# Nanobody design against a Bordetella ansorpii Zn-ribbon protein

Our target was a predicted nucleic-acid-binding protein containing a Zn-ribbon, from Bordetella ansorpii.

Target sequence: MSYDKPMPLIDVWNRPFWEACREGRLIAQKCLQSGEVWFPPAPISPVSRTEQWEWVHLSGMGRVASWVVFHKGYFKGFSAELPYVVAQIDLQEGPSLLSNLIDVEASEITTGMPVEVVFQNAAEGMLIPCFKKRKDAA

Starting nanobody, numbered sequentially: QVQLQESGGGLVQAGGSLRLSCAVSGIDISFAYMYWYRQAPGKQRELVAIITITGRTGYADSAKGRFTISRDNTKNTVYLQMDNLKPEDTAVYYCNAELLFRHYWGQGTQVTVSS

Predicted starting complex, target first:
């Protein structure tokens, strides 16, 4: 039954993405024609005129571009994590993604702050990429 | 509470046009990936169009050149312009928002294309 809980969309085409997350690896789609990497994972390309792409490994390194702090639980299941931060992360490889920025005080966040991916439980048996401040960015 | 409300569906002759709207409340769509999906009777739900947080768009092969996804962040609304409609486009069309890898769905709007 597909009625019980909201779930991430898992399809045959995106299974490699979720398997990589379970192994602590961040991957994304790259257009075979242009070499451009995009996010979010999708069966159709938002950056290419062709449907030809491949999965590529990403370093998991990036910088904060923008962020918002949520002081209310607008999303079911996040009440225990308030306040939480949704950030736009500019990845080293070019694409930007929206993710949870964790283990950081809101007053510490700055534009350009170096961050790295960390994987956390989102639902039973599923890990999602989140980001934390990169301590060795000296 | 996140809610997505589709409108603009209906009955149209083949070759005609419809514009679907999706009004979103409870989140700012500038911080969400937005999608249109459709589901025909007896088929699995399929992705039709995507618009990213930076405004880039992608389309399924069946929709390319005929459908256009757009967004108006000041109205917190996403659109699907559907031109040159075919009977094969008959389906319930769903708006979808993705934030933090979680998907939120509208109730859908019926599009019926007669030959």
């Amino acid at each position: 039954m597909s009625y019980d809980k909201p779930m991430p969309l898992i399809d045959v085409w995106n299974r490699p993405f979720w398997e990589a997350c379970r192994e602590g690896r961040l991957i994304a789609q790259k257009c075979l024609q242009s070499g451009e990497v995009w996010f979010p994972p999708a069966p159709i390309s938002p950056v290419s005129r062709t449907e030809q792409w491949e999965w590529v490994h990403l370093s998991g390194m990036g910088r904060v571009a923008s962020w918002v702090v949520f002081h209310k639980g607008y999303f079911k299941g996040f009440s225990a994590e308030l306040p939480y931060v949704v950030a736009q992360i500019d990845l080293q490889e070019g694409p930007s993604l929206l993710s949870n920025l964790i283990d950081v005080e809101a007053s510490e966040i700055t534009t350009g702050m170096p961050v790295e991916v960390v994987f956390q439980n989102a639902a039973e048996g599923m890990l999602i990429p989140c980001f934390k401040k990169r301590k060795d960015a000296a | 509470q996140v809610q997505l409300q589709e409108s603009g569906g209906g009955l149209v002759q083949a070759g005609g046009s419809l514009r679907l709207s999706c009004a979103v409340s409870g989140i700012d769509i500038s911080f969400a990936y937005m999608y249109w999906y459709r589901q025909a009777p007896g088929k699995q739900r399929e992705l039709v169009a995507i618009i990213t947080i930076t405004g880039r768009t992608g389309y399924a092969d069946s929709a390319k050149g005929r459908f256009t996804i757009s967004r108006d962040n000041t109205k917190n609304t996403v659109y699907l312009q559907m031109d040159n409609l075919k009977p094969e486009d008959t389906a319930v069309y769903y708006c979808n928002a993705e934030l933090l890898f979680r998907h939120y769905w509208g109730q859908g709007t019926q599009v019926t294309v007669s030959s």

All structures and binding changes here were computed, and none was measured.

## 1. Positions 53 and 99

We began with I53->Y/L99->V. In CDR2, I53 had rested on the target's Q88 and L98; in CDR3, L99 had touched its F75 and V86.

Introducing the pair raised predicted binding, and it became the parent. Y53 kept the old contacts and added a hydrogen bond to the target's L97 backbone, while V99 let go of V86. That bond may have helped, but neither mutation was isolated.

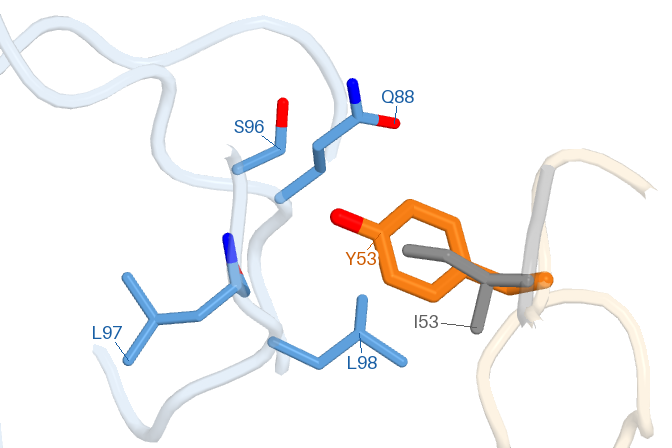
I53->Y beside target Q88, L97 and L98, with the old side chain gray, the new orange and the target blue. Dashes in these pictures mark polar contacts in a single prediction; the text counts only contacts that most of the models share.

## 2. Position 100

Next came L100->I in CDR3. The leucine lay against target F75, F78, Y84, V86, S99 and N100.

With isoleucine introduced, predicted affinity fell. Contact with F75 and Y84 disappeared, suggesting that this largely greasy patch was sensitive to where a side chain branched.

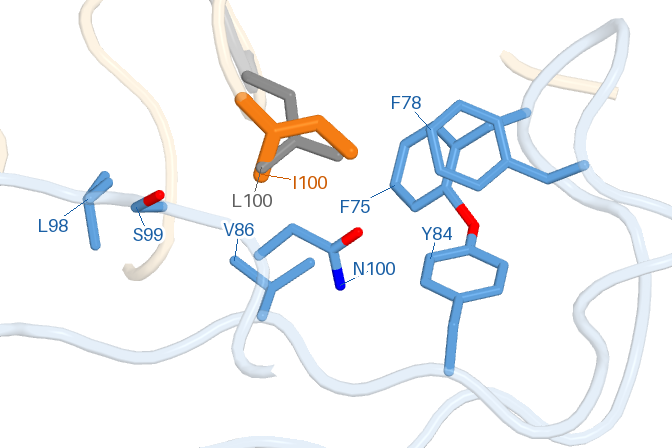
L100->I among target F75, F78, Y84 and V86.

## 3. Positions 53 and 102

Y53->I/R102->L replaced that tyrosine and a CDR3 arginine that touched target P6 and F78 and hydrogen-bonded to Y3 and the P6 backbone.

When both entered the parent, modelled binding weakened. Neither new side chain could hydrogen-bond, a plausible cost, though we could not divide the blame.

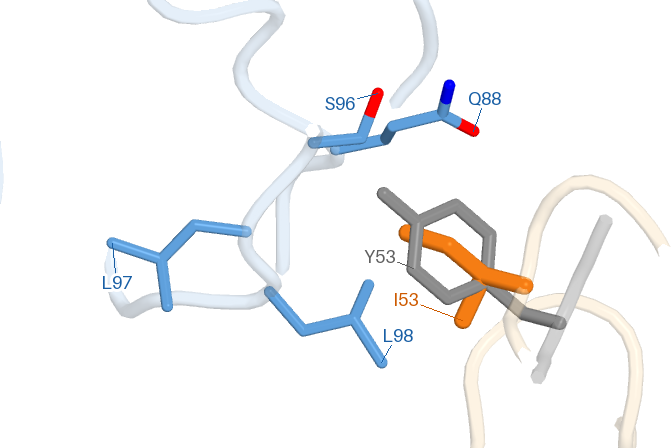
Y53->I near target Q88, S96, L97 and L98.

## 4. Positions 56 and 99

In R56->G/V99->L, the CDR2 arginine had formed a salt bridge with target E36 and touched V47; the valine had touched F75.

What this produced was essentially unaltered predicted binding, so the parent stayed. The salt bridge vanished while L99 regained target V86, so a loss and a gain may have cancelled.

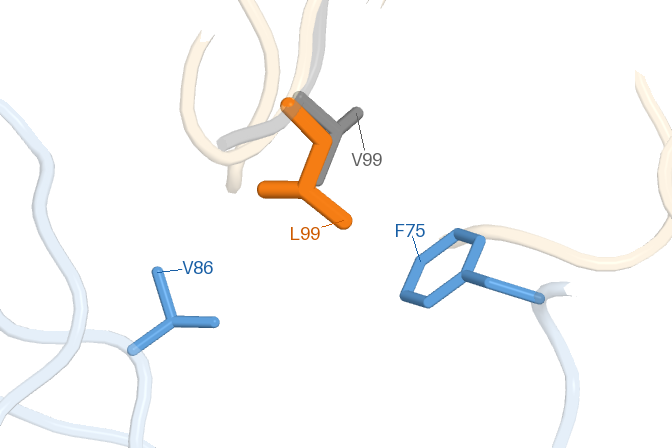
V99->L beside target F75 and V86.

## 5. Position 32

A32->V enlarged a CDR1 residue that only grazed target L98.

As a variant of the parent, it was a weaker predicted binder. Valine reached L98 no better, and the binder's neighbouring F31 lost target V86. Perhaps the bulk disturbed the loop.

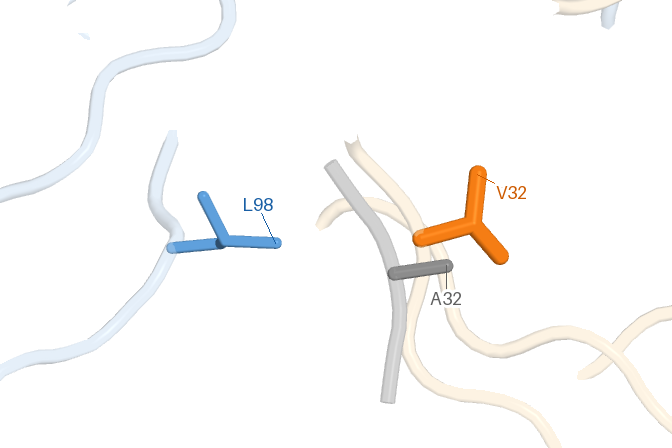
A32->V near target L98.

## 6. Position 35

Y35->E changed a CDR1 tyrosine that just brushed target P40.

Set against the parent, its computed binding was inferior. Glutamate found no steady partner. The contacts explained little, though the ring may have supported neighbouring binder residues.

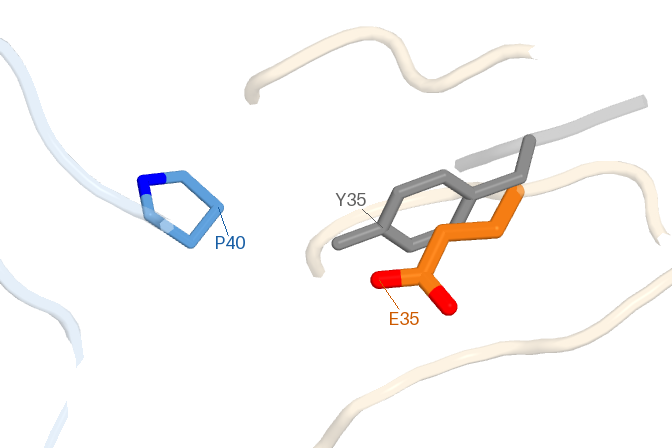
Y35->E near target P40.

## 7. Position 58

G58->E added a side chain in CDR2, where glycine had skimmed target I44, S45 and P46.

Introducing it lowered predicted binding. Glutamate reached target A42 and P46, but these nonpolar residues probably offered nothing to compensate its charge.

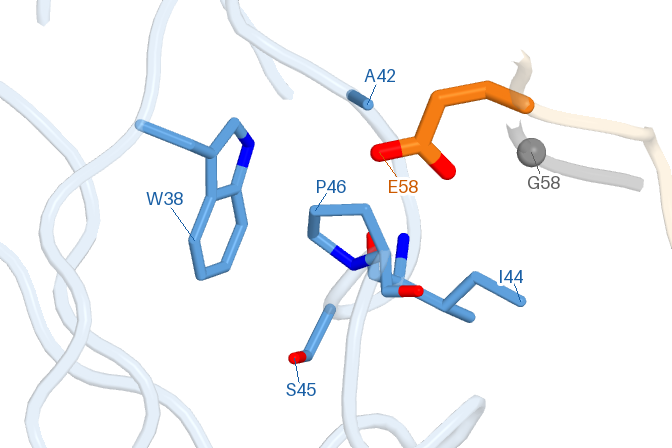
G58->E beside target A42, I44 and P46.

## 8. Position 33

Y33->S replaced a CDR1 tyrosine that lay against target F39, P40 and L98 and hydrogen-bonded to the L98 backbone.

With serine there, modelled affinity fell. Only a faint touch on P40 remained. The binder's Y53 took over the backbone bond, apparently without making up for the missing ring.

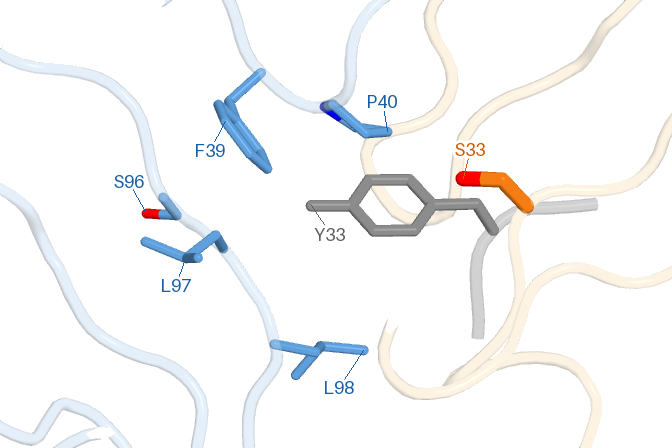
Y33->S near target F39, P40 and L98.

## 9. Position 58

G58->F returned to the glycine at the edge of target I44, S45 and P46.

When phenylalanine entered the parent, predicted binding improved greatly, and we carried it forward. The ring settled against target W38, P40, A42 and P46, and aromatic packing on tryptophan and prolines was the likely reason. Elsewhere, the binder's framework Y37 and R45 engaged target D11.

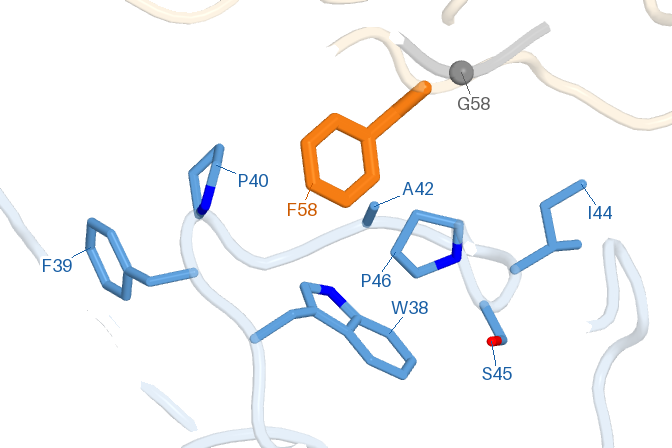
G58->F among target W38, P40, A42 and P46.

## 10. Positions 58 and 59

F58->L/Y59->I changed that newly placed ring and its CDR2 neighbour, which lightly touched target I44.

The pair produced weaker predicted binding. L58 touched target I44 and P46 but missed W38, P40 and A42; I59 still only grazed I44. The bonds to target D11 also went. Either mutation could have been responsible.

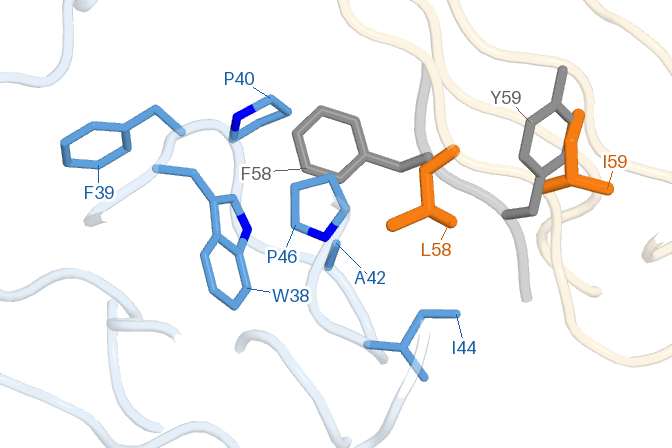
F58->L/Y59->I near target W38, P40, I44 and P46.

## 11. Positions 58 and 100

F58->I/L100->H altered both the ring against target W38 and the leucine against target F78, Y84 and V86.

This variant was a far weaker predicted binder than the parent. I58 kept only target A42 and P46. H100 hydrogen-bonded to Y84 but lost F78 and V86. Thinner hydrophobic packing at both sites probably contributed.

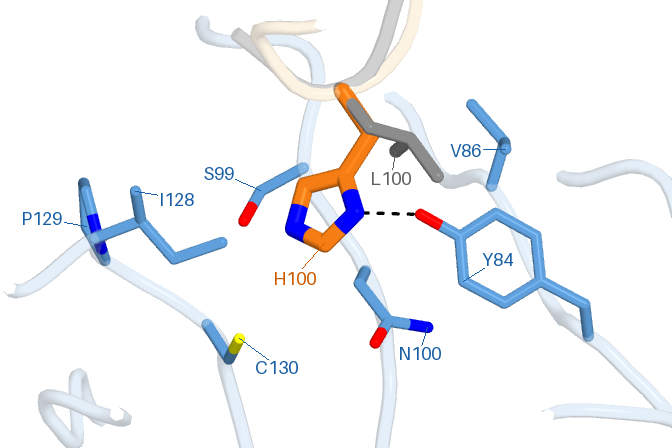
L100->H beside target Y84, V86, S99 and N100.

## 12. Position 31

F31->M replaced a CDR1 ring resting on target V68 and F70.

Against the parent, its computed binding was about equal, and we kept phenylalanine. Methionine held V68 and traded F70 for V86, apparently an even hydrophobic exchange.

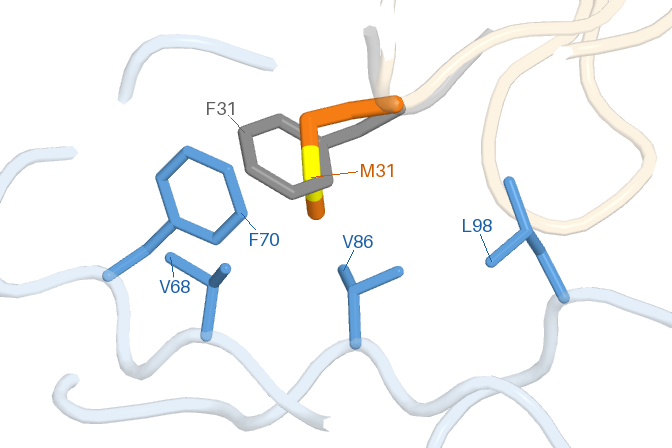
F31->M near target V68, F70 and V86.

## 13. Position 57

T57->V removed a hydroxyl from a CDR2 residue in marginal contact with target P46.

Introducing it left predicted binding intact, and the parent stood. Valine was equally peripheral, so the hydroxyl probably mattered little.

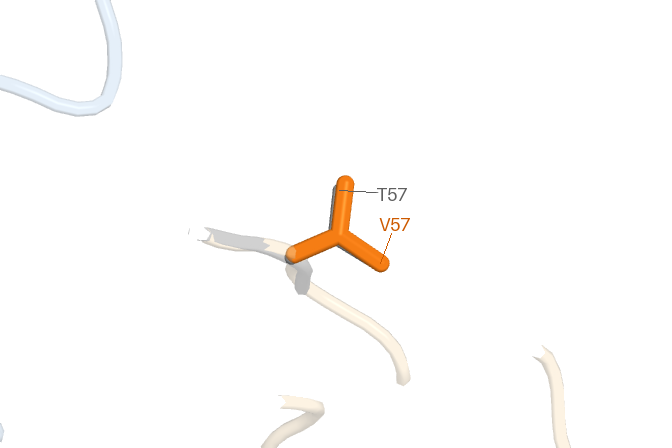
T57->V, with no target residue close enough to be drawn.

## 14. Position 31

F31->Y added a hydroxyl to the ring on target V68 and F70.

With tyrosine introduced, modelled affinity held steady, and F31 stayed. The ring kept both partners, while its hydroxyl apparently found nothing to bond with.

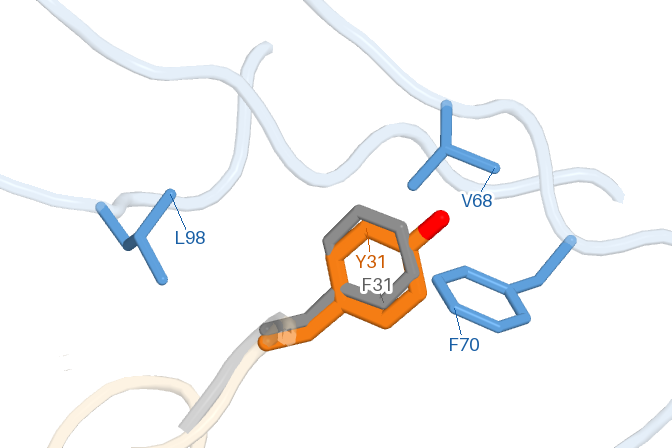
F31->Y beside target V68 and F70.

## 15. Position 58

F58->S swapped the ring on target W38, P40, A42 and P46 for a small polar group.

When serine entered the parent, predicted binding weakened. It hydrogen-bonded to the target's I44 backbone, seemingly a poor exchange for the aromatic packing.

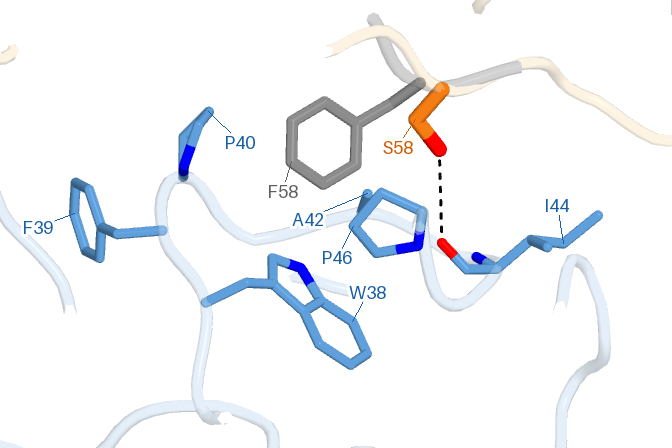
F58->S near target W38, P40, I44 and P46.

## 16. Position 102

R102->I came next. In this parent, the arginine hydrogen-bonded to target Y3, touched P6 and I128, and sat near the positively charged K5.

The mutation produced tighter predicted binding and became the parent. Isoleucine nestled against target P6, G77 and F78, so relieved repulsion and nonpolar packing may both have helped. Leucine had also removed the charge in round 3, but it packed differently and came with the loss of the binder's Y53.

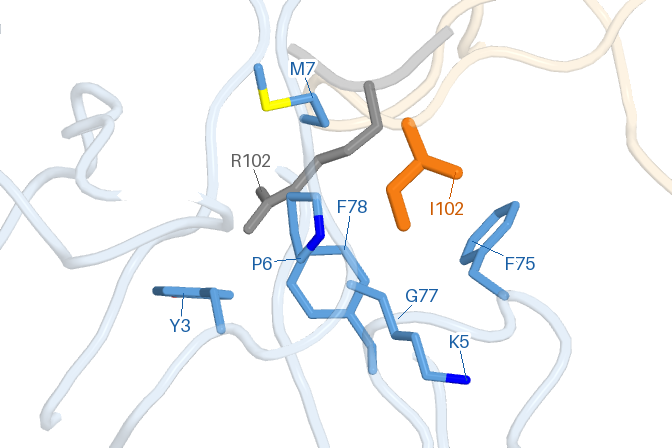
R102->I among target K5, P6, G77 and F78.

## 17. Position 56

R56->G now came alone. The arginine bridged to target E36 and leaned on P46.

This variant was a weaker predicted binder. Glycine made no lasting contact, which suggested that the salt bridge was useful and that L99, or the different parent, had masked its loss in round 4.

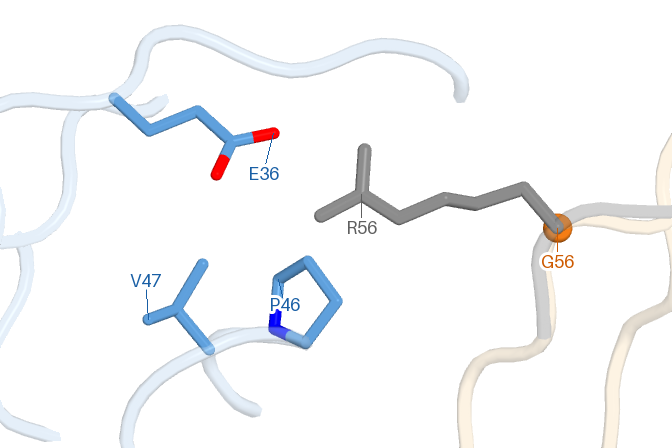
R56->G near target E36, P46 and V47.

## 18. Position 59

Y59->I changed only the tyrosine that grazed target P43 and I44.

Set against the parent, its computed binding was far inferior. Isoleucine brushed target I44 and R49, and the binder's Y53 lost a hydrogen bond to target Q88. These small shifts hardly explained the drop; the tyrosine may have braced CDR2. This mutation could therefore also have accounted for the loss in round 10.

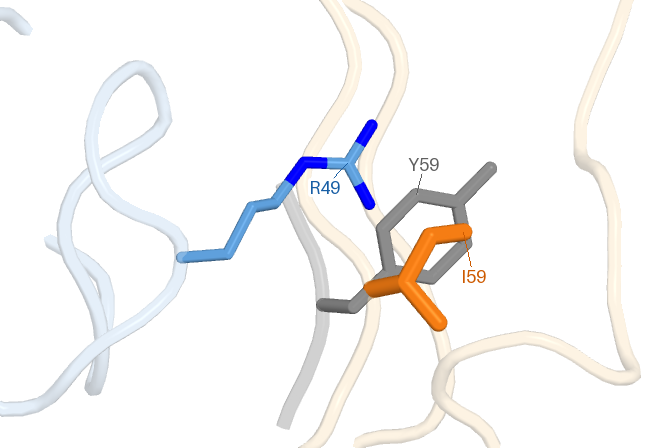
Y59->I near target R49.

## What the predictions favored

The best design came from round 16 and carried I53->Y/G58->F/L99->V/R102->I. It was predicted to bind far better than the start, with a confidently modelled interface.

Final sequence: QVQLQESGGGLVQAGGSLRLSCAVSGIDISFAYMYWYRQAPGKQRELVAIITYTGRTFYADSAKGRFTISRDNTKNTVYLQMDNLKPEDTAVYYCNAEVLFIHYWGQGTQVTVSS

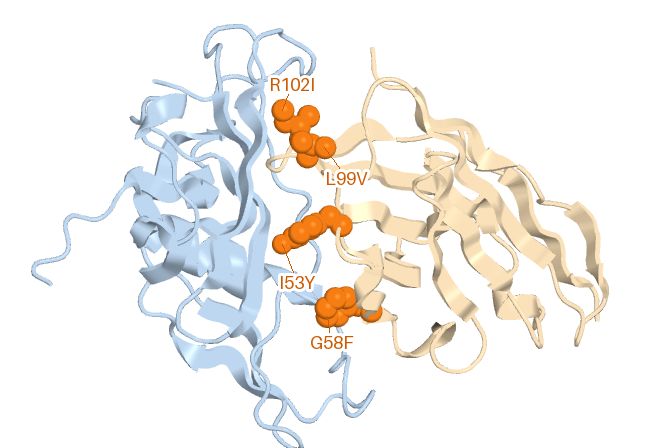
The final complex, with the target pale blue, the binder pale orange and the side chains changed from the start as orange spheres.

Above all, the predictions favored aromatic rings against the target's proline-rich loop: the binder's F58 on target W38, P40, A42 and P46, and its Y33 on target F39 and P40, with a hydrogen bond to the L98 backbone. In CDR3, they favored nonpolar side chains, with leucine at 100 against target F78, Y84 and V86, and isoleucine at 102 against P6 and F78.

Polar contacts complemented that packing. The binder's R56 paired with target E36, and Y53, never tested alone, bonded to target Q88. The binder's Y37 and R45 on target D11, and its F101 on target W18, I128 and P129, also carried the interface but were never varied.

Binder position 31 tolerated methionine or tyrosine, and 57 tolerated valine. The predictions argued against glutamate or serine at 58, serine at 33, valine at 32 and a positive charge near target K5. They also favored keeping the binder's Y35 and Y59, whose replacement was costly even though they made little contact with the target.